# Side-chain swaps in a nanobody against a Daphnia protein

The target is the retrotransposon Copia-like N-terminal domain-containing protein from Daphnia.

Target sequence: MNSAHKDVSHIAKYDGANFSLWKLGLFVLLEQNDLIDVTTGVFTLPEQAGEEIDEDIEDGIEDWRRKDVRARGFILSTTELSQQRLLISCTTAHQMWRTLSAQHLEHAADNRLDVQARFYSY

Starting nanobody, numbered sequentially along the chain: QVQLVESGGGLVQAGGSLRLSCAASGFTFSLSIFWWYRQAPGKEREWVAAISALKGTTWYADSVKGRFTISRDNAKNTVYLQMNSLKPEDTAVYYCNVLPLISDDGDDHYWGQGTQVTVSA

The two are predicted to dock like this:
């Protein structure tokens, strides 16, 4: 209950209505901790090829796991409980990020006609 | 409004080099994460390189690592992709993509129109 991480105490928690402010704070935190790659999906879980253990692959798996756990922790600790319910079935930080981002885009779609007009006026 | 305009594509022989540019406007460039993607005919779009907003940390797909370099110039609001040792397999339309960390209109990734790169055998 009291285990909020000190380095996340300044970040406005995501409550479903403050996506843009939360996103900025989250991504600054993720970059400071070298977690952009796992969170955005650039760094994916390595797979062993064949039956033999490749030590470079195993090192990559452990590195990925360590970063993924940390990134999931930051997402959860910066998210209000109402939004954490959306993340129950997620198993990776990338999936958590995609889930919250997609939910936000669904809400933004209520203004689709106006957004579509501005988009085509490029 | 967010705009990304790619340029620098063209026809080049295998082993050659090209430098792509992505001129950006309509958002806070320095607080934005950028990607280069590419799409060959009949294939799905794939990411190629990425660069972070604050530290400028870079990432590369395995297929281009050691040959391509992403960079950014915050003073010119431009992202670059230096492509060396080009192979016919690099033939594709190359797209710049941005995730602005500050956005007035939403939080979507934004795409440029693309620039064609053709590598002849």
């Amino acid at each position: 209950m009291n285990s909020a991480h000190k380095d996340v105490s300044h970040i406005a928690k995501y409550d479903g209505a403050n996506f843009s402010l939360w996103k900025l704070g989250l991504f600054v935190l993720l970059e400071q901790n070298d977690l952009i790659d796992v969170t955005t999906g650039v760094f994916t879980l390595p797979e062993q090829a064949g039956e033999e253990i490749d030590e470079d692959i195993e090192d990559g798996i452990e590195d990925w796991r360590r970063k993924d756990v940390r990134a999931r922790g930051f997402i959860l600790s910066t998210t209000e409980l109402s939004q954490q319910r959306l993340l129950i079935s997620c198993t990776t930080a990338h999936q958590m990020w995609r889930t919250l981002s997609a939910q936000h885009l669904e809400h933004a779609a209520d203004n689709r006609l106006d957004v579509q007009a501005r988009f085509y006026s490029y | 409004q967010v705009q990304l305009v790619e340029s620098g594509g063209g026809l080049v022989q295998a082993g050659g080099s090209l430098r792509l540019s992505c001129a950006a406007s309509g958002f806070t460039f320095s607080l934005s994460i950028f990607w280069w993607y590419r799409q060959a005919p009949g294939k799905e779009r794939e990411w190629v390189a990425a660069i972070s907003a604050l530290k400028g940390t870079t990432w590369y797909a395995d297929s281009v690592k050691g040959r391509f370099t992403i960079s950014r110039d915050n003073a010119k609001n431009t992202v670059y992709l230096q492509m060396n040792s080009l192979k016919p397999e690099d033939t594709a339309v190359y797209y710049c993509n941005v995730l602005p960390l500050i956005s007035d209109d939403g939080d979507d990734h934004y795409w440029g129109q693309g620039t064609q790169v053709t590598v002849s055998a």

All structures and outcomes described here are computed predictions, not experimental measurements.

## 1. S52I/I102L

The model predicts that S52I/I102L greatly weakens the interface relative to the starting design, and the variant cannot be placed reliably. Originally, binder Ser52 in CDR2 hydrogen-bonds to target Glu31, and Ile102 in CDR3 rests against target Leu24. Isoleucine lacks serine's hydroxyl, which may account for the loss.

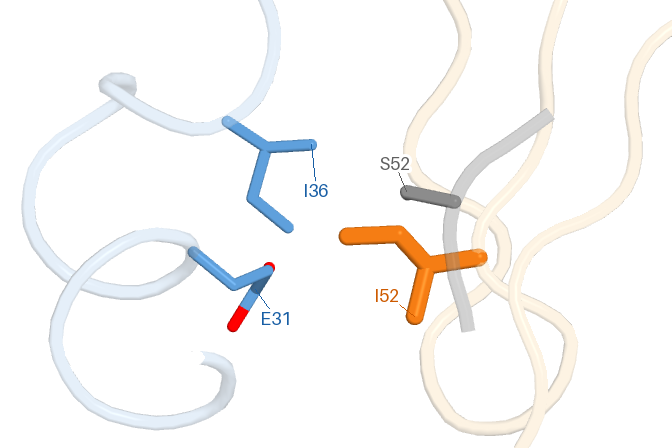
S52I beside target Glu31 and Ile36, with the old side chain gray, the new one orange and target residues blue. Dashes in these pictures mark polar contacts in a single prediction; the description keeps to bonds found in a majority of the models.

## 2. I33F/D108I

The I33F/D108I variant is predicted to bind less strongly than the starting design. In CDR1, Phe33 keeps isoleucine's contacts with target Phe27 and Ile36 and also reaches Glu31, while binder Ser52 loses its packing against that glutamate. In CDR3, Ile108 touches target Leu105 as aspartate did. Crowding by the larger ring or removal of the charge could be responsible.

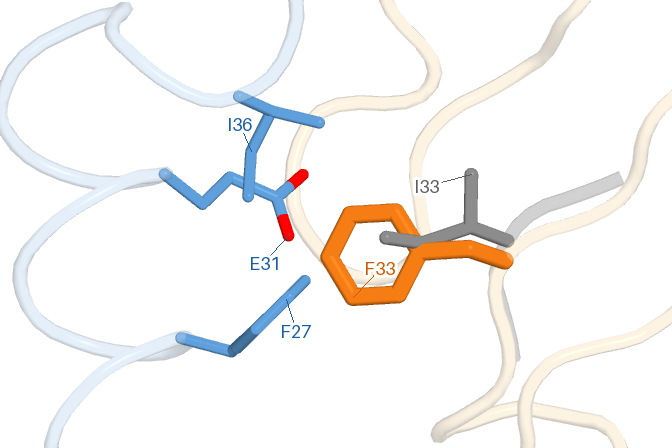
I33F with target Phe27, Glu31 and Ile36.

## 3. I33V/L101V

The computed interaction suffers severely with I33V/L101V, leaving no dependable binding geometry. Binder Ile33 and Leu101 (CDR3) both lie against target Phe27 in the starting design. Shortening both plausibly leaves this aromatic ring poorly covered.

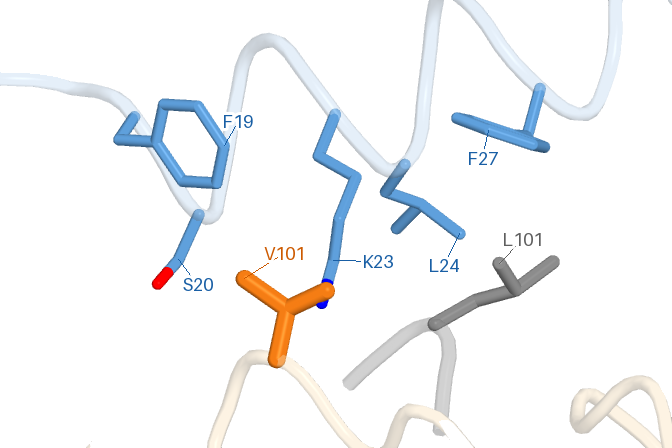
L101V laid onto the earlier pose, near target Lys23, Leu24 and Phe27.

## 4. K55R/D107F

According to the model, K55R/D107F weakens the interface sharply, and the binder's placement becomes uncertain. Lys55 in CDR2 originally forms a salt bridge with target Asp34, whereas Asp107 in CDR3 has no lasting target contact. Arginine preserves the positive charge, so the contacts offer no clear explanation.

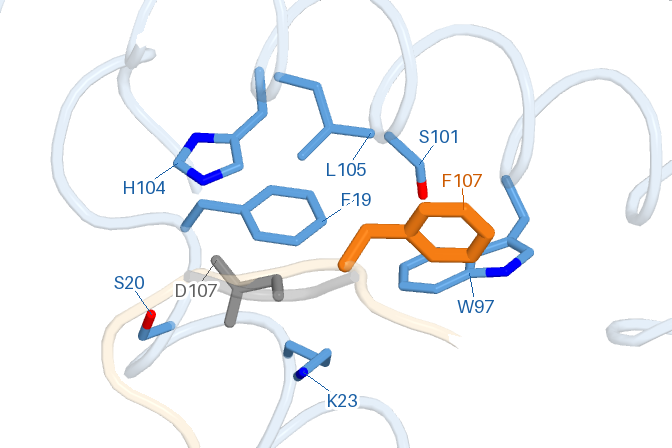
D107F with target Phe19, Lys23, His104 and Leu105.

## 5. D107E/D108P

The D107E/D108P variant is expected to bind less strongly than the starting design. Binder Glu107 gains a contact with target Leu105 and a salt bridge to target Arg112, and binder Pro108 still touches that leucine. The binder also shifts on the target, possibly at a cost that outweighs the added contacts.

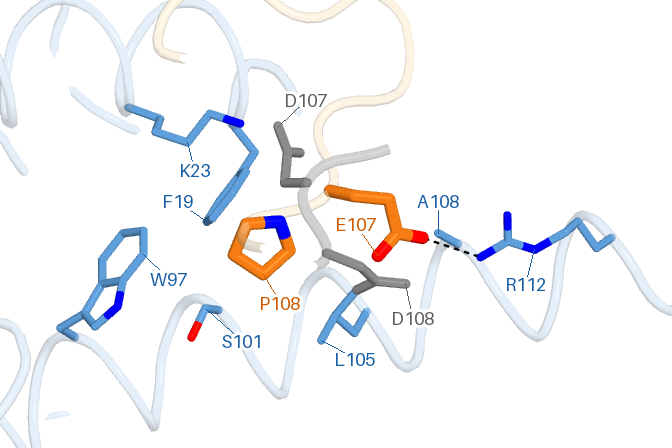
D107E/D108P with target Leu105 and Arg112.

## 6. W59Y/D107S

The predicted interaction suffers heavily with W59Y/D107S, and no reliable arrangement emerges. In the starting design, Trp59 in CDR2 covers target Ile36, Asp37 and Val42 and hydrogen-bonds to the aspartate. The smaller tyrosine may be unable to do both jobs, although the swap at binder Asp107 could also contribute.

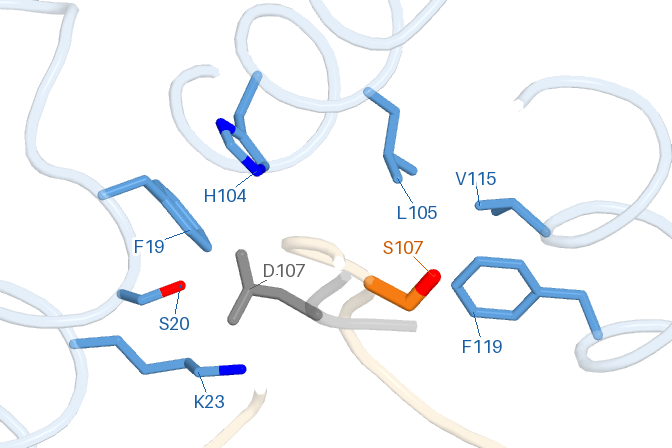
D107S with target Phe19, Lys23, His104 and Leu105.

## 7. S52T/K55D

The model indicates that S52T/K55D greatly weakens the interface, to the point that its geometry is unclear. Aspartate at binder position 55 puts a negative charge where lysine met target Glu31 and Asp34, probably turning attraction into repulsion. Binder Thr52 retains a hydroxyl but adds a methyl group that may fit poorly.

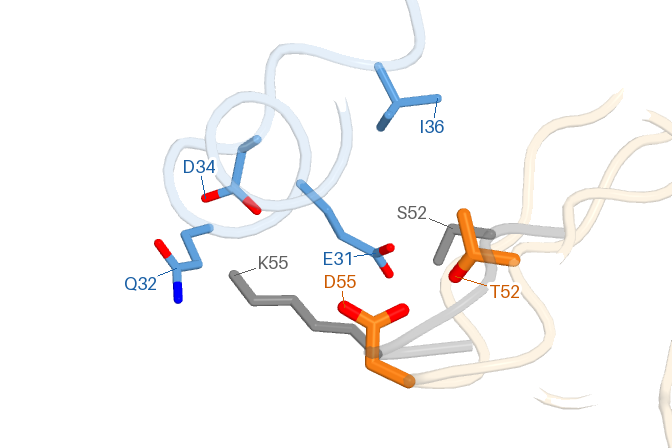
S52T/K55D superimposed on the earlier pose, with target Glu31 and Asp34.

## 8. A53P/H109E

The A53P/H109E variant is predicted to bind more strongly than the starting design and becomes the best design so far. In CDR2, Pro53 packs against target Glu31, replacing alanine's backbone hydrogen bond. In CDR3, Glu109 forms a salt bridge with target Arg98 where histidine had no stable partner, and binder Leu99 gains contact with target Trp97. Charge pairing and a stiffer CDR2 may both help, but their effects cannot be separated.

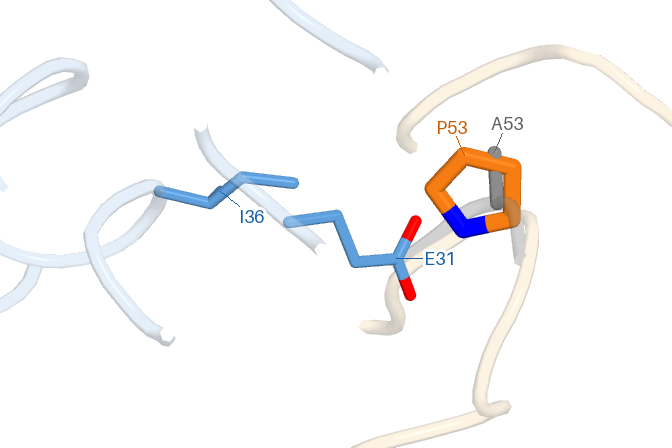
A53P with target Glu31 and Ile36.

## 9. S52N/P100Y

With S52N/P100Y added to this new design, the modelled interaction suffers greatly and the complex is poorly defined. Before the swaps, binder Ser52 hydrogen-bonds to target Glu31, and the backbone of Pro100 in CDR3 bonds to target Lys23. Asparagine may be too long for the first bond, while tyrosine may reshape the loop that presents the second.

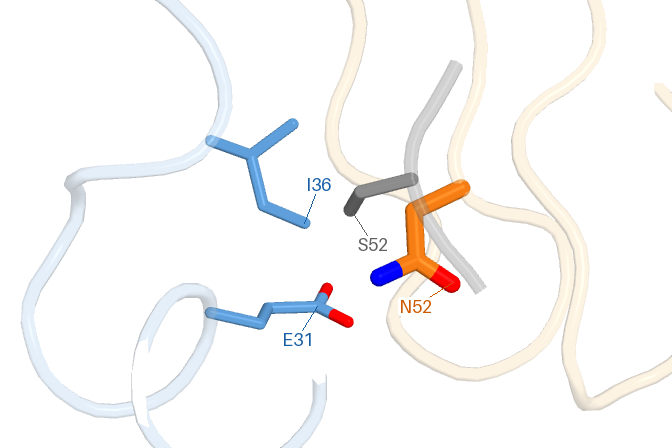
S52N overlaid on the earlier pose, beside target Glu31 and Ile36.

## 10. L54A/L101F

The model predicts a much weaker interface for L54A/L101F and cannot settle on a placement. In the best design so far, Leu54 in CDR2 contacts target Val28 and Glu31, and binder Leu101 contacts target Leu24 and Phe27. Alanine could leave a gap at one site while phenylalanine overfills the other.

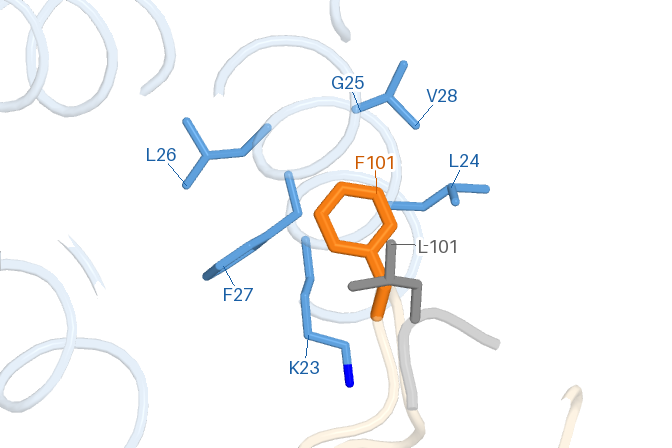
L101F laid onto the earlier pose, near target Leu24, Phe27 and Val28.

## 11. I33V/P53S

The I33V/P53S variant is expected to bind far less strongly than the best design so far, and its contacts are uncertain. It trims binder Ile33 beside target Phe27 and Ile36 and removes the proline ring beside target Glu31. Both variants containing I33V fare badly, which suggests that valine is too small, though neither isolates it.

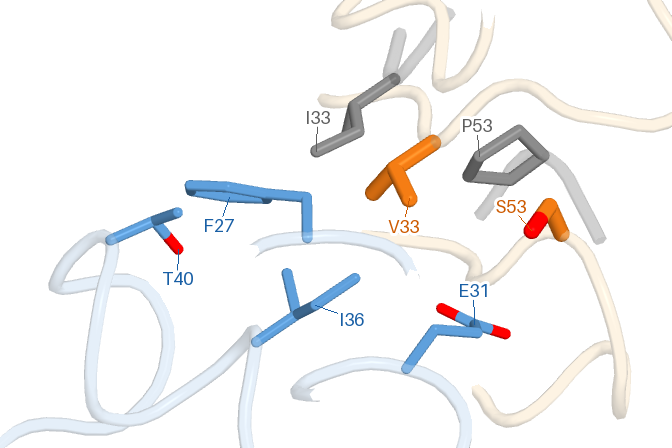
I33V/P53S with target Phe27, Glu31 and Ile36.

## 12. W35F/I102L

The computed interaction benefits from W35F/I102L, and both swaps join A53P/H109E in the best design so far. In CDR1, Phe35 keeps tryptophan's contact with target Thr40 and adds Val42, so the smaller ring may sit better there. Binder Leu102 only grazes target Leu24, against which isoleucine packed. Its presence in an improved design points to S52I as the likelier problem in variant 1.

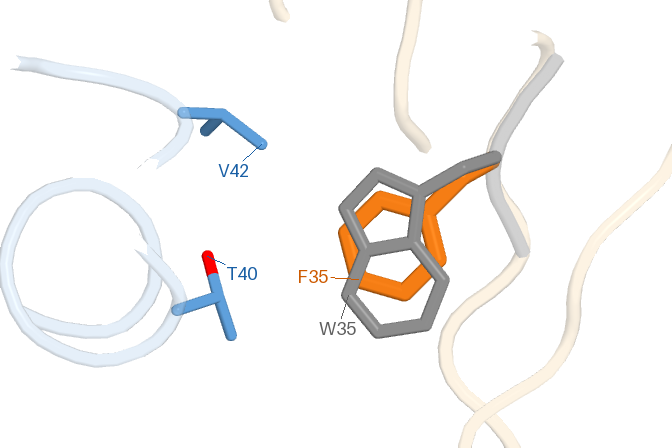
W35F with target Thr40 and Val42.

## 13. P53A/E109H

The model says that P53A/E109H weakens the interface. Binder Ala53 regains its backbone hydrogen bond to target Glu31, but the proline packing disappears, as does the salt bridge from binder position 109 to target Arg98. This reversal supports the pair from variant 8 without showing which member matters more.

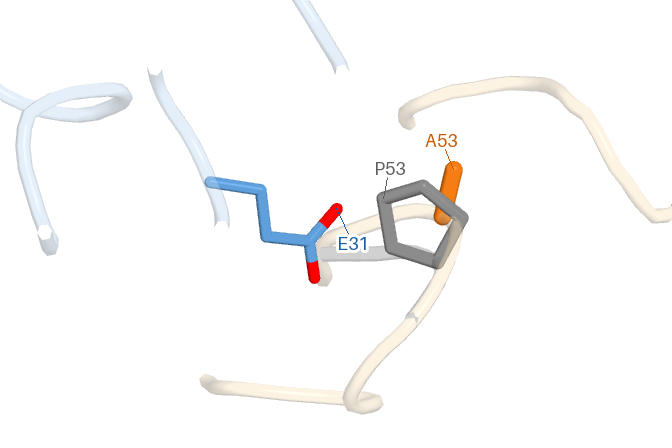
P53A beside target Glu31.

## 14. S52N/L54K

The S52N/L54K variant is predicted to bind much less strongly than the best design so far, with no trustworthy pose. Both swaps alter CDR2 residues that hold target Glu31. Although lysine could in principle pair with that glutamate, it is probably a poor substitute for leucine against the nonpolar target Val28, and asparagine may again disturb the hydrogen bond.

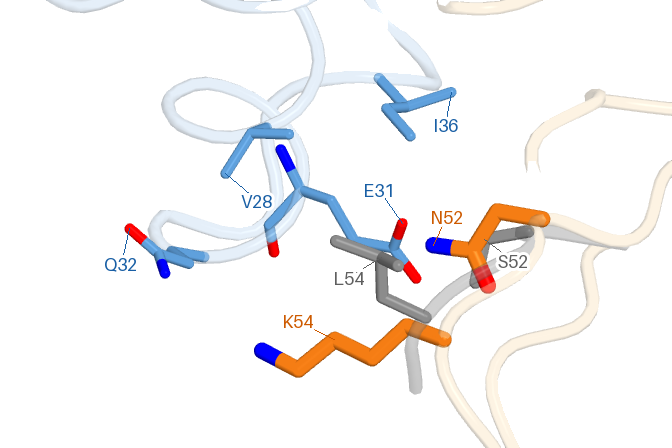
S52N/L54K superimposed on the earlier pose, with target Val28 and Glu31.

## 15. F35W/S103T

The modelled interaction suffers with F35W/S103T. Binder Trp35 keeps contact with target Thr40 but loses Val42, and the backbone hydrogen bond from CDR3 position 103 moves from target Ser20 to Lys23. Together with variant 12, this suggests a preference for phenylalanine, although a second swap is present each time.

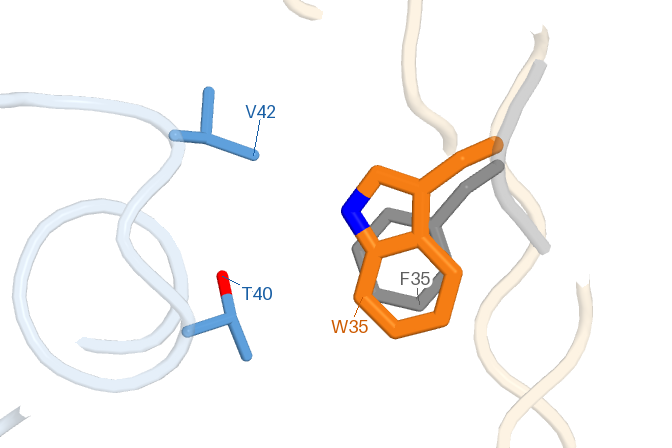
F35W with target Thr40 and Val42.

## 16. P53E/L101E

In the model, P53E/L101E weakens the interface drastically and leaves the binder's position unresolved. Binder Glu53 would bring a like charge next to target Glu31, and binder Glu101 would set a carboxylate against the hydrophobic target Leu24 and Phe27. Either mismatch could explain the result.

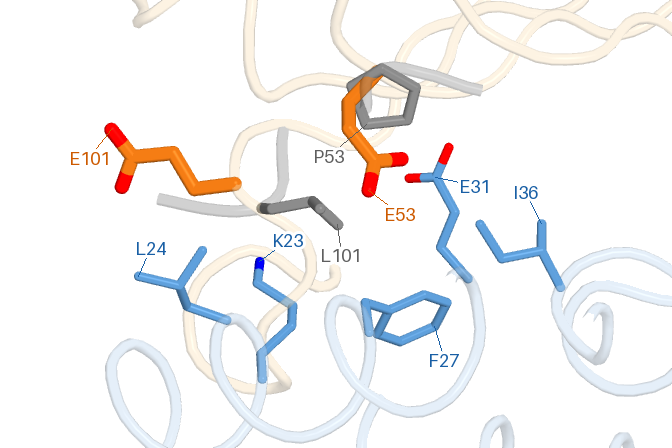
P53E/L101E overlaid on the earlier pose, with target Leu24, Phe27 and Glu31.

## 17. I33F/L54V

The I33F/L54V variant is expected to bind far less strongly than the best design so far, and its contacts cannot be assigned. Binder Phe33 may crowd target Glu31, as proposed for variant 2, while the shorter, beta-branched binder Val54 may fail to reach target Val28.

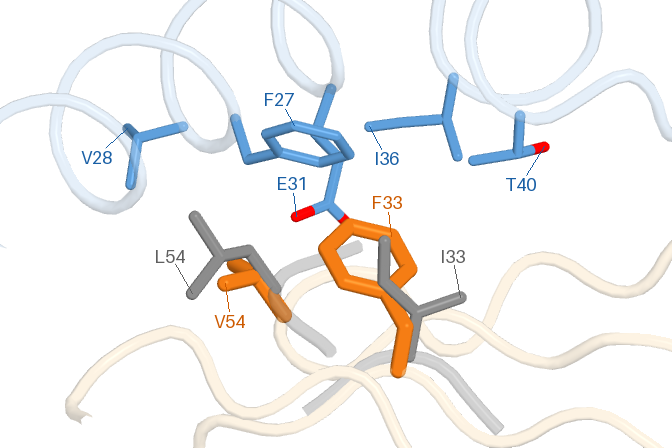
I33F/L54V with target Phe27, Val28, Glu31 and Ile36.

## Final design and target preferences

The best design overall is variant 12, which carries W35F/A53P/I102L/H109E. It is predicted to bind far better than the starting nanobody, and its interface is modelled with confidence.

Final sequence: QVQLVESGGGLVQAGGSLRLSCAASGFTFSLSIFFWYRQAPGKEREWVAAISPLKGTTWYADSVKGRFTISRDNAKNTVYLQMNSLKPEDTAVYYCNVLPLLSDDGDDEYWGQGTQVTVSA

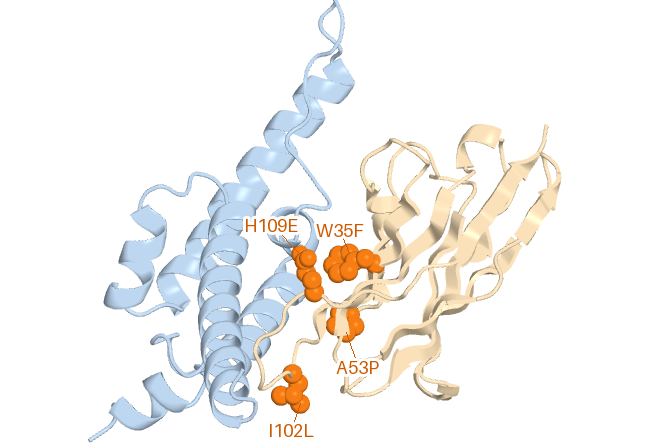
The final complex, with the target pale blue, the binder pale orange and side chains that differ from the start as orange spheres.

The predictions favor closely fitted hydrophobic side chains over the target's helical surface around Phe27. Binder Ile33, Leu99 and Leu101 surround that ring, and binder Leu54 covers target Val28. Aromatic binder residues extend the patch, with Phe35 against target Thr40 and Val42, framework Trp47 against target Val42, and Trp59 against target Ile36 and Asp37.

The favored polar contacts center on target Glu31, held by the small hydroxyl side chain of binder Ser52 and by the CDR2 backbone, with binder Pro53 alongside. Complementary charges pair binder Lys55 with target Asp34 and binder Glu109 with target Arg98. CDR3 adds hydrogen bonds to target Ser20, Lys23, Ser101 and His104.

Because every variant carries two swaps, preferences at single positions remain inferences. Within that limit, the predictions disfavor enlarging binder Ser52, resizing binder Ile33, Leu54, Trp59 or Leu101, placing acidic side chains near target Glu31 and Asp34, and introducing charge into the hydrophobic patch.